Mutating a nanobody against a bacterial DUF3375 protein

The target is a bacterial DUF3375 domain-containing protein, or possibly one domain of it: MNFDFATLDLLRQSHPAWRLLRSDHAPLVASFLQRVFIMPNVRVMAQADLAESLEDELFAMRESLGSDVFPKSALEYLNDWASTEKGWLRKFYVQGSDEPYFDLSPPTEKAITWLATLTQRSFVGTESRLLTLFELLKQMSEGSESGPQTRVAELHKRRDEIDREIEQILSGDIPLLDNTALKDRFQQITQLARELLSDFREVEHNF

The starting nanobody, numbered sequentially along its chain: EVQLVESGGGLVQAGGSLRLSCVASGIISRKHAMAWYRQPPGNERDWVATIYRDITNYADSVKGRFTVSRDNAKNTLYLQMNSLEPEDTATYYCWDRKYNIWGQGTLVTVSS

This is the structural model for those sequences.
Amino acid sequence: MNFDFATLDLLRQSHPAWRLLRSDHAPLVASFLQRVFIMPNVRVMAQADLAESLEDELFAMRESLGSDVFPKSALEYLNDWASTEKGWLRKFYVQGSDEPYFDLSPPTEKAITWLATLTQRSFVGTESRLLTLFELLKQMSEGSESGPQTRVAELHKRRDEIDREIEQILSGDIPLLDNTALKDRFQQITQLARELLSDFREVEHNF
Amino acid sequence: EVQLVESGGGLVQAGGSLRLSCVASGIISRKHAMAWYRQPPGNERDWVATIYRDITNYADSVKGRFTVSRDNAKNTLYLQMNSLEPEDTATYYCWDRKYNIWGQGTLVTVSS
Repeated sequence: MNFDFATLDLLRQSHPAWRLLRSDHAPLVASFLQRVFIMPNVRVMAQADLAESLEDELFAMRESLGSDVFPKSALEYLNDWASTEKGWLRKFYVQGSDEPYFDLSPPTEKAITWLATLTQRSFVGTESRLLTLFELLKQMSEGSESGPQTRVAELHKRRDEIDREIEQILSGDIPLLDNTALKDRFQQITQLARELLSDFREVEHNF
Repeated sequence: EVQLVESGGGLVQAGGSLRLSCVASGIISRKHAMAWYRQPPGNERDWVATIYRDITNYADSVKGRFTVSRDNAKNTLYLQMNSLEPEDTATYYCWDRKYNIWGQGTLVTVSS
């Protein structure tokens, strides 16, 4: 595998999330789908309800930006976004009903969620912040009498002590420290934290 | 204008139950997605549960303990909260997506 040019060029051409992010209408698509599906955690919507909501959004956009900005009807946009070329929505029918429904595709939700991180302070954590997050998550399963702020302060104190010990070792009070073992441990912790965060995003989508 | 008014909050021991109500002054219908959020003291407002038509969704922290429901004839959204834990202490708000309005909130305190 294959974080190489050829793989990325294929994704750029075919992956729905990449197509969304490069679309001229991405601001409309992302903001609307965020408000309607993601913010309220609504997994599916009936076509009639979704189209009504998009008509209201299009009306507001046309008043603000000009009457020709988004010329298609809401239903035409929804069907376009659900097309095989776009794949941002999925259109389906439920048992016992002629009424079509839409849900948000997983790649689209991930792209919109990532866009939301750009409008917030980025997670500029060092490995120390990742370790703190991991320890806090671990303690959640064990329970705690202390409030969250006290627990975070205790974790920061432990982190600072570890950092000081590392600096003392590196600065010249060296027992023969095996840097390979330390680097391997950091790499394992970093990998676990990334996998845990990815798993949380997958669980959020599936529920 | 349409308003949402929550009620049913109060003090309860851990393991206890409460039922919250949110009454709308206007008509609500199946096309209204309605949701409960909560704001623990000193924290951000967190999503709890949503109902849209007959479909319900819950935050992981409350699944199996809380049940959202509504009675459109009474313009009322409910949240049945069972097996309450101290971490459930918060002001609970209802929200209606169609009207894009929030209630004033009802305080729930769970003591250990």

All structures and outcomes here are computed rather than measured, with changes in binding reflecting how a structure prediction model rates each variant's interface.

The first candidate carries Y52V, in the nanobody's CDR2 loop, and computed binding goes down sharply. In the starting design, Tyr52 lies against the target's Val42, Met45 and Asp49, and hydrogen bonds to Asp49 and the backbone of Ala46. Valine is much shorter and has no polar group on its side chain, so it probably can neither fill that space nor replace the bonds. The model finds no reliable way to place this variant on the target.

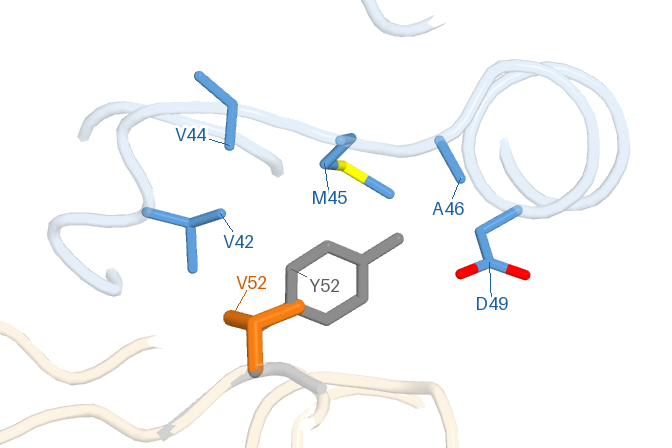
Y52V laid onto the earlier design's pose, with the old side chain in gray, the new one in orange, and the target's Val42, Val44, Met45, Ala46 and Asp49 in blue. Throughout, dashed lines are the polar contacts of just the one model drawn; the text goes by what most predictions agree on, which may be fewer bonds.

Y52T, also made on the starting design, is a far poorer predicted binder, again with an uncertain pose. Threonine has a hydroxyl, as tyrosine does, but holds it close to the backbone instead of at the end of a ring. A hydrogen-bonding group is presumably of little use if it cannot reach its partners.

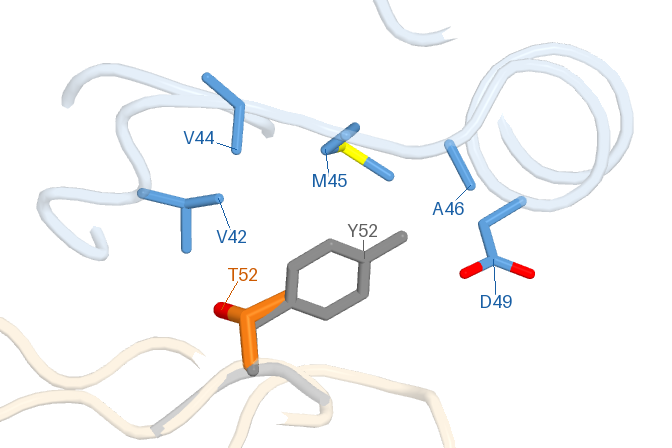
Y52T overlaid on the earlier pose, beside the target's Met45, Ala46 and Asp49.

With Y52N, predicted binding is greatly reduced. Asparagine's amide can both donate and accept hydrogen bonds, but it is still short and offers little nonpolar surface to the target's Val42 and Met45. No dependable complex emerges, which suggests that polarity alone cannot stand in for tyrosine.

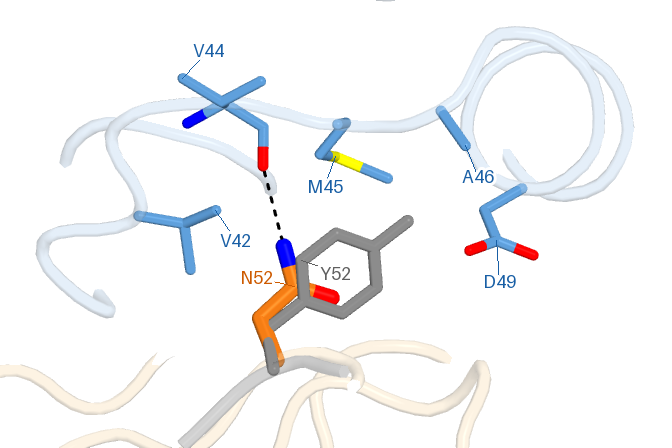
Y52N with the target's Val42, Met45, Ala46 and Asp49.

The next candidate mutates the neighboring CDR2 residue. R53H is predicted to be very harmful. The nanobody's Arg53 forms salt bridges with the target's Asp49 and Glu99 and a hydrogen bond with its Tyr101. Histidine is shorter, stiffer and mostly uncharged at neutral pH. With no trustworthy pose for the variant, though, the contacts cannot tell us whether the trouble lies in losing the arginine or in accommodating the ring.

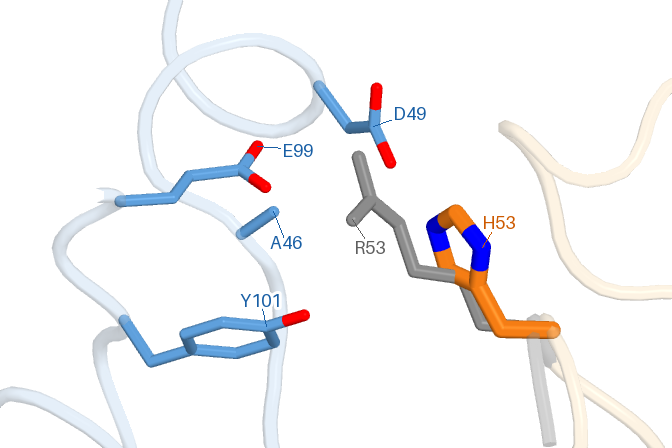
R53H set onto the earlier pose, near the target's Asp49, Glu99 and Tyr101.

K31H, in CDR1, makes a better predicted binder. Lys31 forms a salt bridge with the target's Glu52, whereas His31 rests against the target's Asp49 and hydrogen bonds to it. Elsewhere, the nanobody's framework residue Trp47 gains contact with the target's Pro40, including a hydrogen bond to its backbone. A compact ring that both touches and bonds to Asp49 may be worth more than a flexible lysine's salt bridge, although the change at Trp47 could contribute too. This becomes the best design so far, and His31 is carried forward.

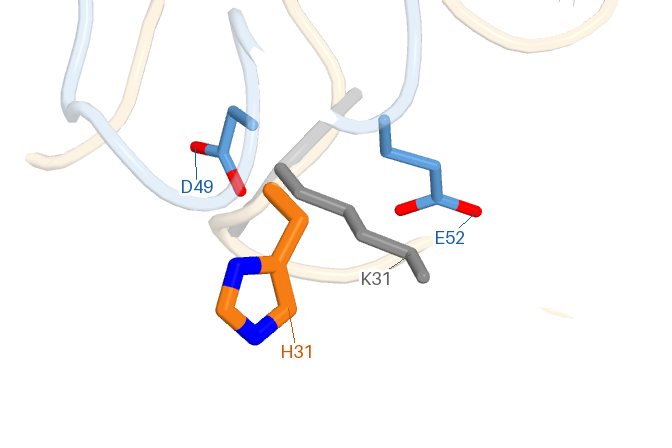
K31H with the target's Asp49 and Glu52.

On that new background, Y52F brings a large predicted loss. The nanobody's Tyr52 here sits against the target's Met45 and Asp49 and still hydrogen bonds to Asp49 and the Ala46 backbone. Phenylalanine keeps the ring and removes only the hydroxyl, yet the model can no longer settle on a binding mode. That points to the hydroxyl's hydrogen bonds as an important part of what tyrosine provides.

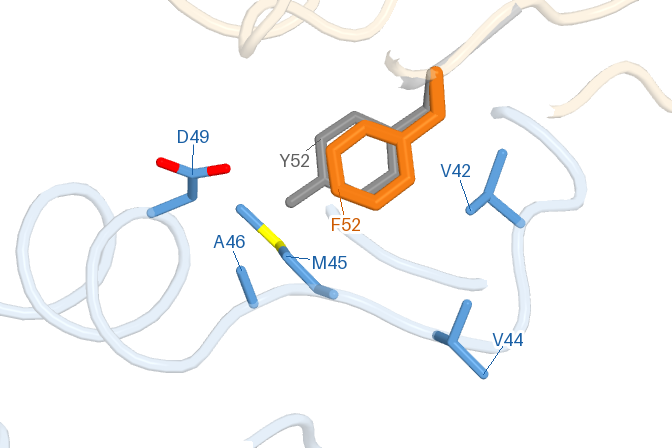
Y52F superimposed on the earlier pose, with the target's Met45, Ala46 and Asp49.

Computed binding drops steeply with T50F, another CDR2 mutation. The nanobody's Thr50 hydrogen bonds to the backbone of the target's Pro40 and nestles against Pro40 and Val42. Phenylalanine cannot make that bond with its side chain, and it probably needs more room than this target loop allows. The resulting pose is too uncertain to separate those two explanations.

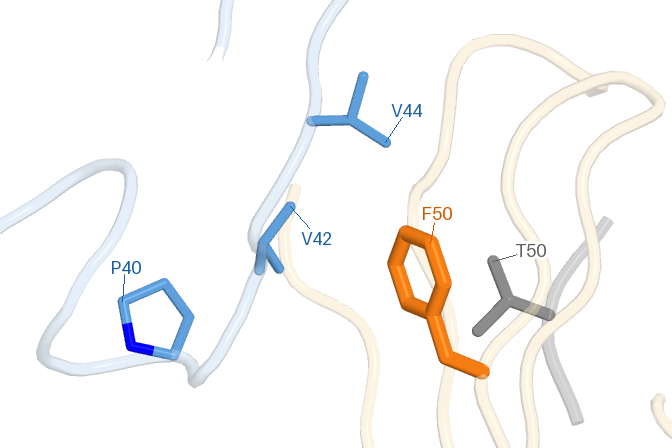
T50F next to the target's Pro40, Val42 and Val44.

R53L leaves predicted binding essentially unchanged. Leucine gives up the salt bridges to the target's Asp49 and Glu99 and the hydrogen bond to Tyr101, which it now only brushes. So these attractive-looking bonds appear dispensable, at least with His31 present, and lost charge alone is a doubtful explanation for the R53H result. The two mutations were made on different backgrounds, and the contacts do not explain why they differ so much. The best design so far keeps Arg53.

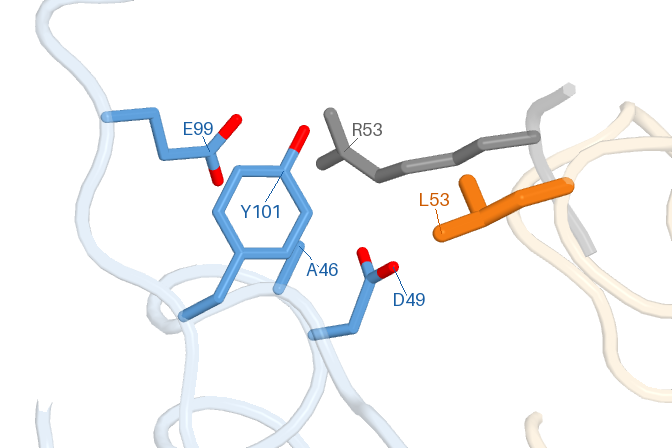
R53L with the target's Ala46, Asp49, Glu99 and Tyr101.

Further along CDR2, I55L gives a poorer predicted binder. Both isoleucine and leucine only graze the target's Val44, so the contacts offer no explanation. Moving the side chain's branch point might affect the shape of the nanobody's own loop, but that is a guess. Ile55 stays.

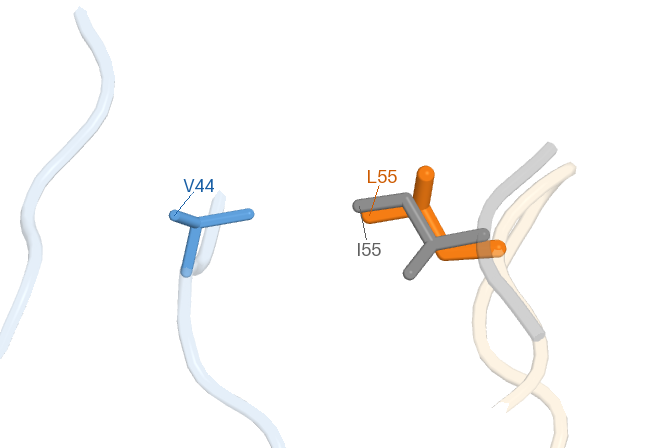
I55L beside the target's Val44.

With A33I, in CDR1, computed binding goes up. Ala33 has no consistent contact with the target, while isoleucine reaches its Pro40, Val42 and Met45. These are all nonpolar, so the larger hydrocarbon side chain probably fills space that alanine leaves empty. The gain comes despite a change in CDR3, where the nanobody's Arg97 loses contact with the target's Val36 and Met45, including its hydrogen bond to the Val36 backbone, and ends up near the target's similarly charged Arg35. The best design so far now carries His31 and Ile33.

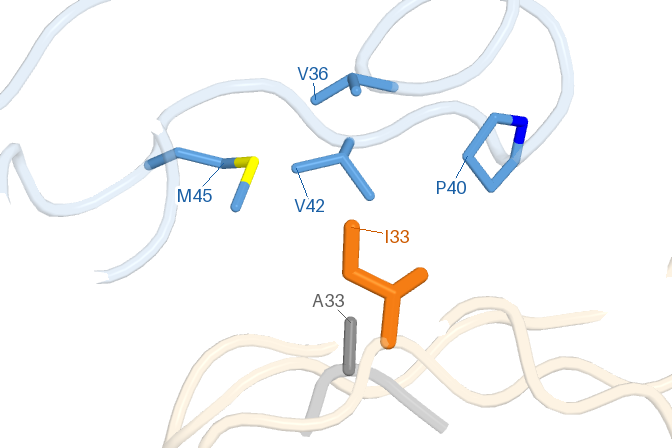
A33I among the target's Val36, Pro40, Val42 and Met45.

Y52F comes up again, this time alongside Ile33, and predicted binding is once more heavily reduced. The nanobody has no well-defined position on the target. The added nonpolar contact from Ile33 apparently cannot make up for removing the tyrosine's hydrogen bonds to the target's Ala46 and Asp49.

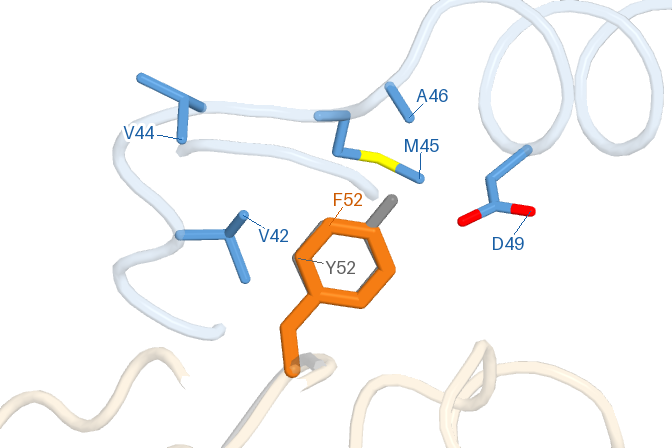
Y52F placed on the pose of the Ile33 design, near the target's Met45, Ala46 and Asp49.

The candidate with Y52K is a much poorer predicted binder. Lysine is long and positively charged, so in principle it could pair with the target's Asp49, but no convincing complex forms in the model. A flexible chain is probably a weak substitute for a flat ring that lies against Met45 and holds a polar group in place.

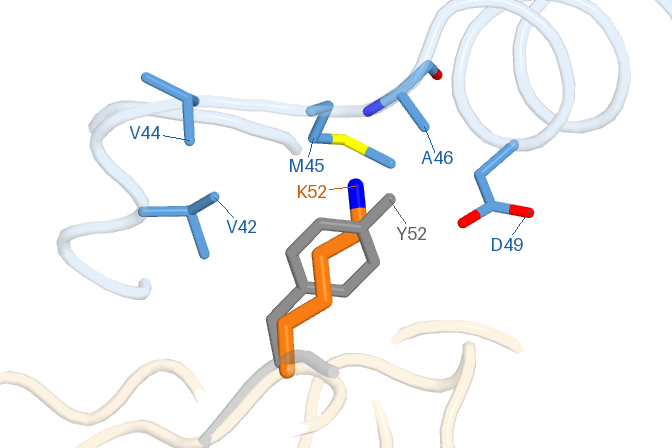
Y52K laid over the earlier pose, with the target's Met45, Ala46 and Asp49.

A large predicted loss follows from Y52Q, and its pose is also unreliable. Glutamine reaches farther than asparagine and offers the same amide. It still lacks tyrosine's broad, rigid surface, which may be needed to position the hydrogen bonds to the target's Ala46 and Asp49.

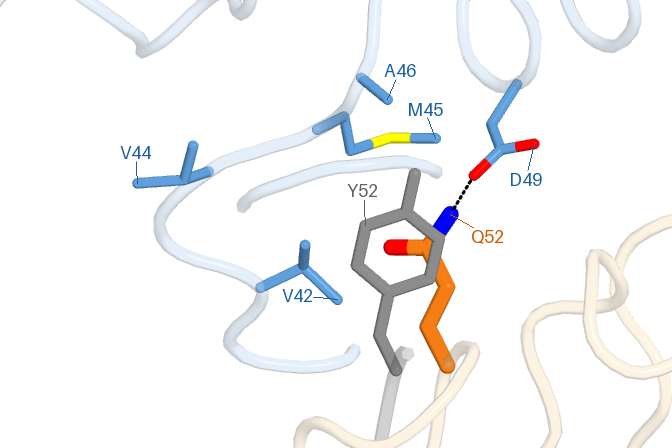
Y52Q alongside the target's Val42, Met45, Ala46 and Asp49.

Y52I is predicted to be severely harmful. Isoleucine could suit the target's Met45, but it offers nothing to Asp49 or the Ala46 backbone, and the model cannot dock the variant with any certainty. Taken together, the substitutions suggest that this position needs ring and hydroxyl at once. Tyr52 remains.

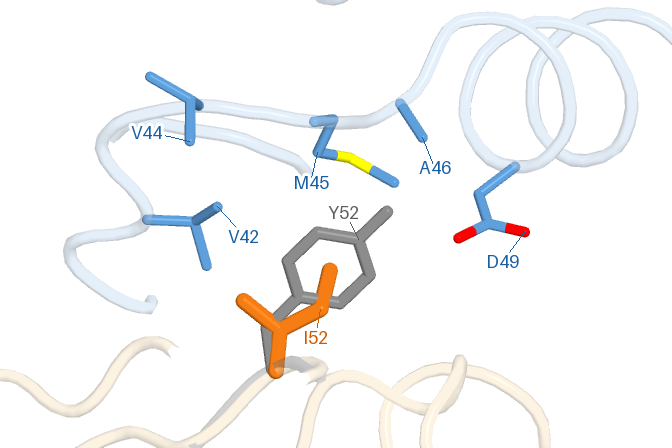
Y52I mapped onto the earlier pose, by the target's Met45, Ala46 and Asp49.

The next candidate combines N57Y in CDR2 with R97M in CDR3, and predicted binding is improved. Asn57 hydrogen bonds to the backbone of the target's Asn41. Tyr57 instead bonds to the backbone of Arg43 and lies against Val42 and Arg43, adding ring surface along that target loop. At position 97, methionine removes the positive charge near the target's Arg35 and settles against Arg35 and Val36, plausibly turning repulsion into useful contact.

The pose also shifts, and the nanobody's Trp95 and Asn100 both come into contact with the target's Arg35. Neither mutation is tested alone, so the gain cannot be assigned to one of them. Both join the best design so far.

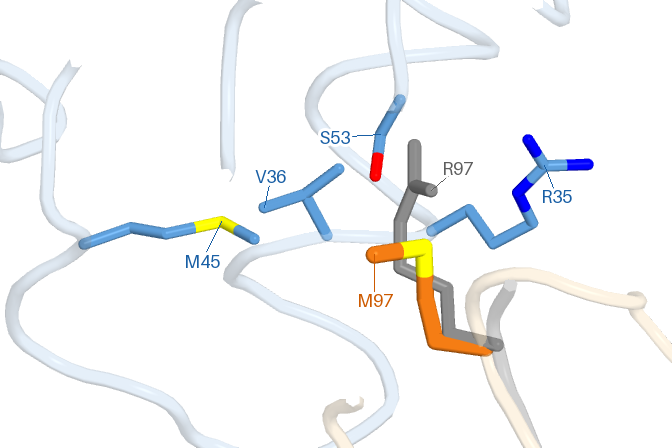
R97M, with the old binder laid onto the new pose, near the target's Arg35, Val36, Met45 and Ser53.

W95F, in CDR3, lowers computed binding. The nanobody's Trp95 spans the target's Arg35, Met39 and Pro40, while phenylalanine keeps only Met39. The pose shifts, and the nanobody's Asn100 loses its contact with Arg35 as well. The smaller ring seems unable to cover the patch that tryptophan's fused rings do, so Trp95 is retained.

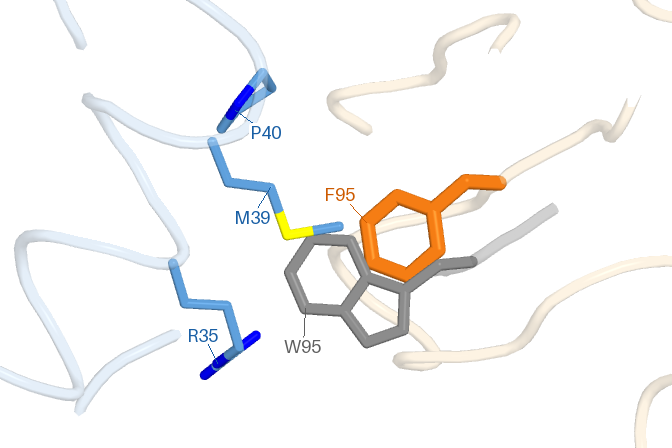
W95F with the target's Arg35, Met39 and Pro40.

The best design overall carries K31H, A33I, N57Y and R97M. It is a far better predicted binder than the starting nanobody, and the model is confident about its interface.

Its sequence is: EVQLVESGGGLVQAGGSLRLSCVASGIISRHHIMAWYRQPPGNERDWVATIYRDITYYADSVKGRFTVSRDNAKNTLYLQMNSLEPEDTATYYCWDMKYNIWGQGTLVTVSS

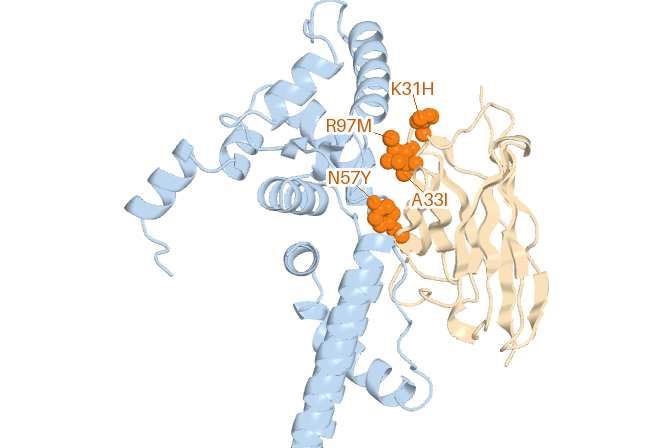
The final complex, with the target in pale blue, the nanobody in pale orange, and the side chains that differ from the start as orange spheres.

Against this target, the predictions favor a binder that covers the stretch from Arg35 to Asp49 with nonpolar surface and well-placed hydrogen bonds, many of them to the target's backbone. The clearest preference is for tyrosine at nanobody position 52, lying against the target's Met45 and bonding to Ala46 and Asp49. Histidine at 31 also engages Asp49. Isoleucine at 33 fills in against the target's Val36, Pro40, Val42 and Met45, small polar Thr50 bonds to the Pro40 backbone, and large Trp95 covers Arg35, Met39 and Pro40. Tyr57 along the target's Val42 and Arg43 and uncharged Met97 beside its Arg35 are favored as a pair.

The nanobody's Tyr37 and Trp47 add hydrogen bonds to the target's backbone, and its Lys98 pairs with the target's Glu52 and Asp56, though no mutation tests these residues. Salt bridges should not be assumed essential, since trading away the one at position 31 is predicted to be helpful and leucine at 53 to be harmless. The predictions argue against replacing Tyr52, putting a bulky ring at 50, using histidine at 53 or leucine at 55, and shrinking Trp95. More tentatively, they favor keeping positive charge away from the target's Arg35.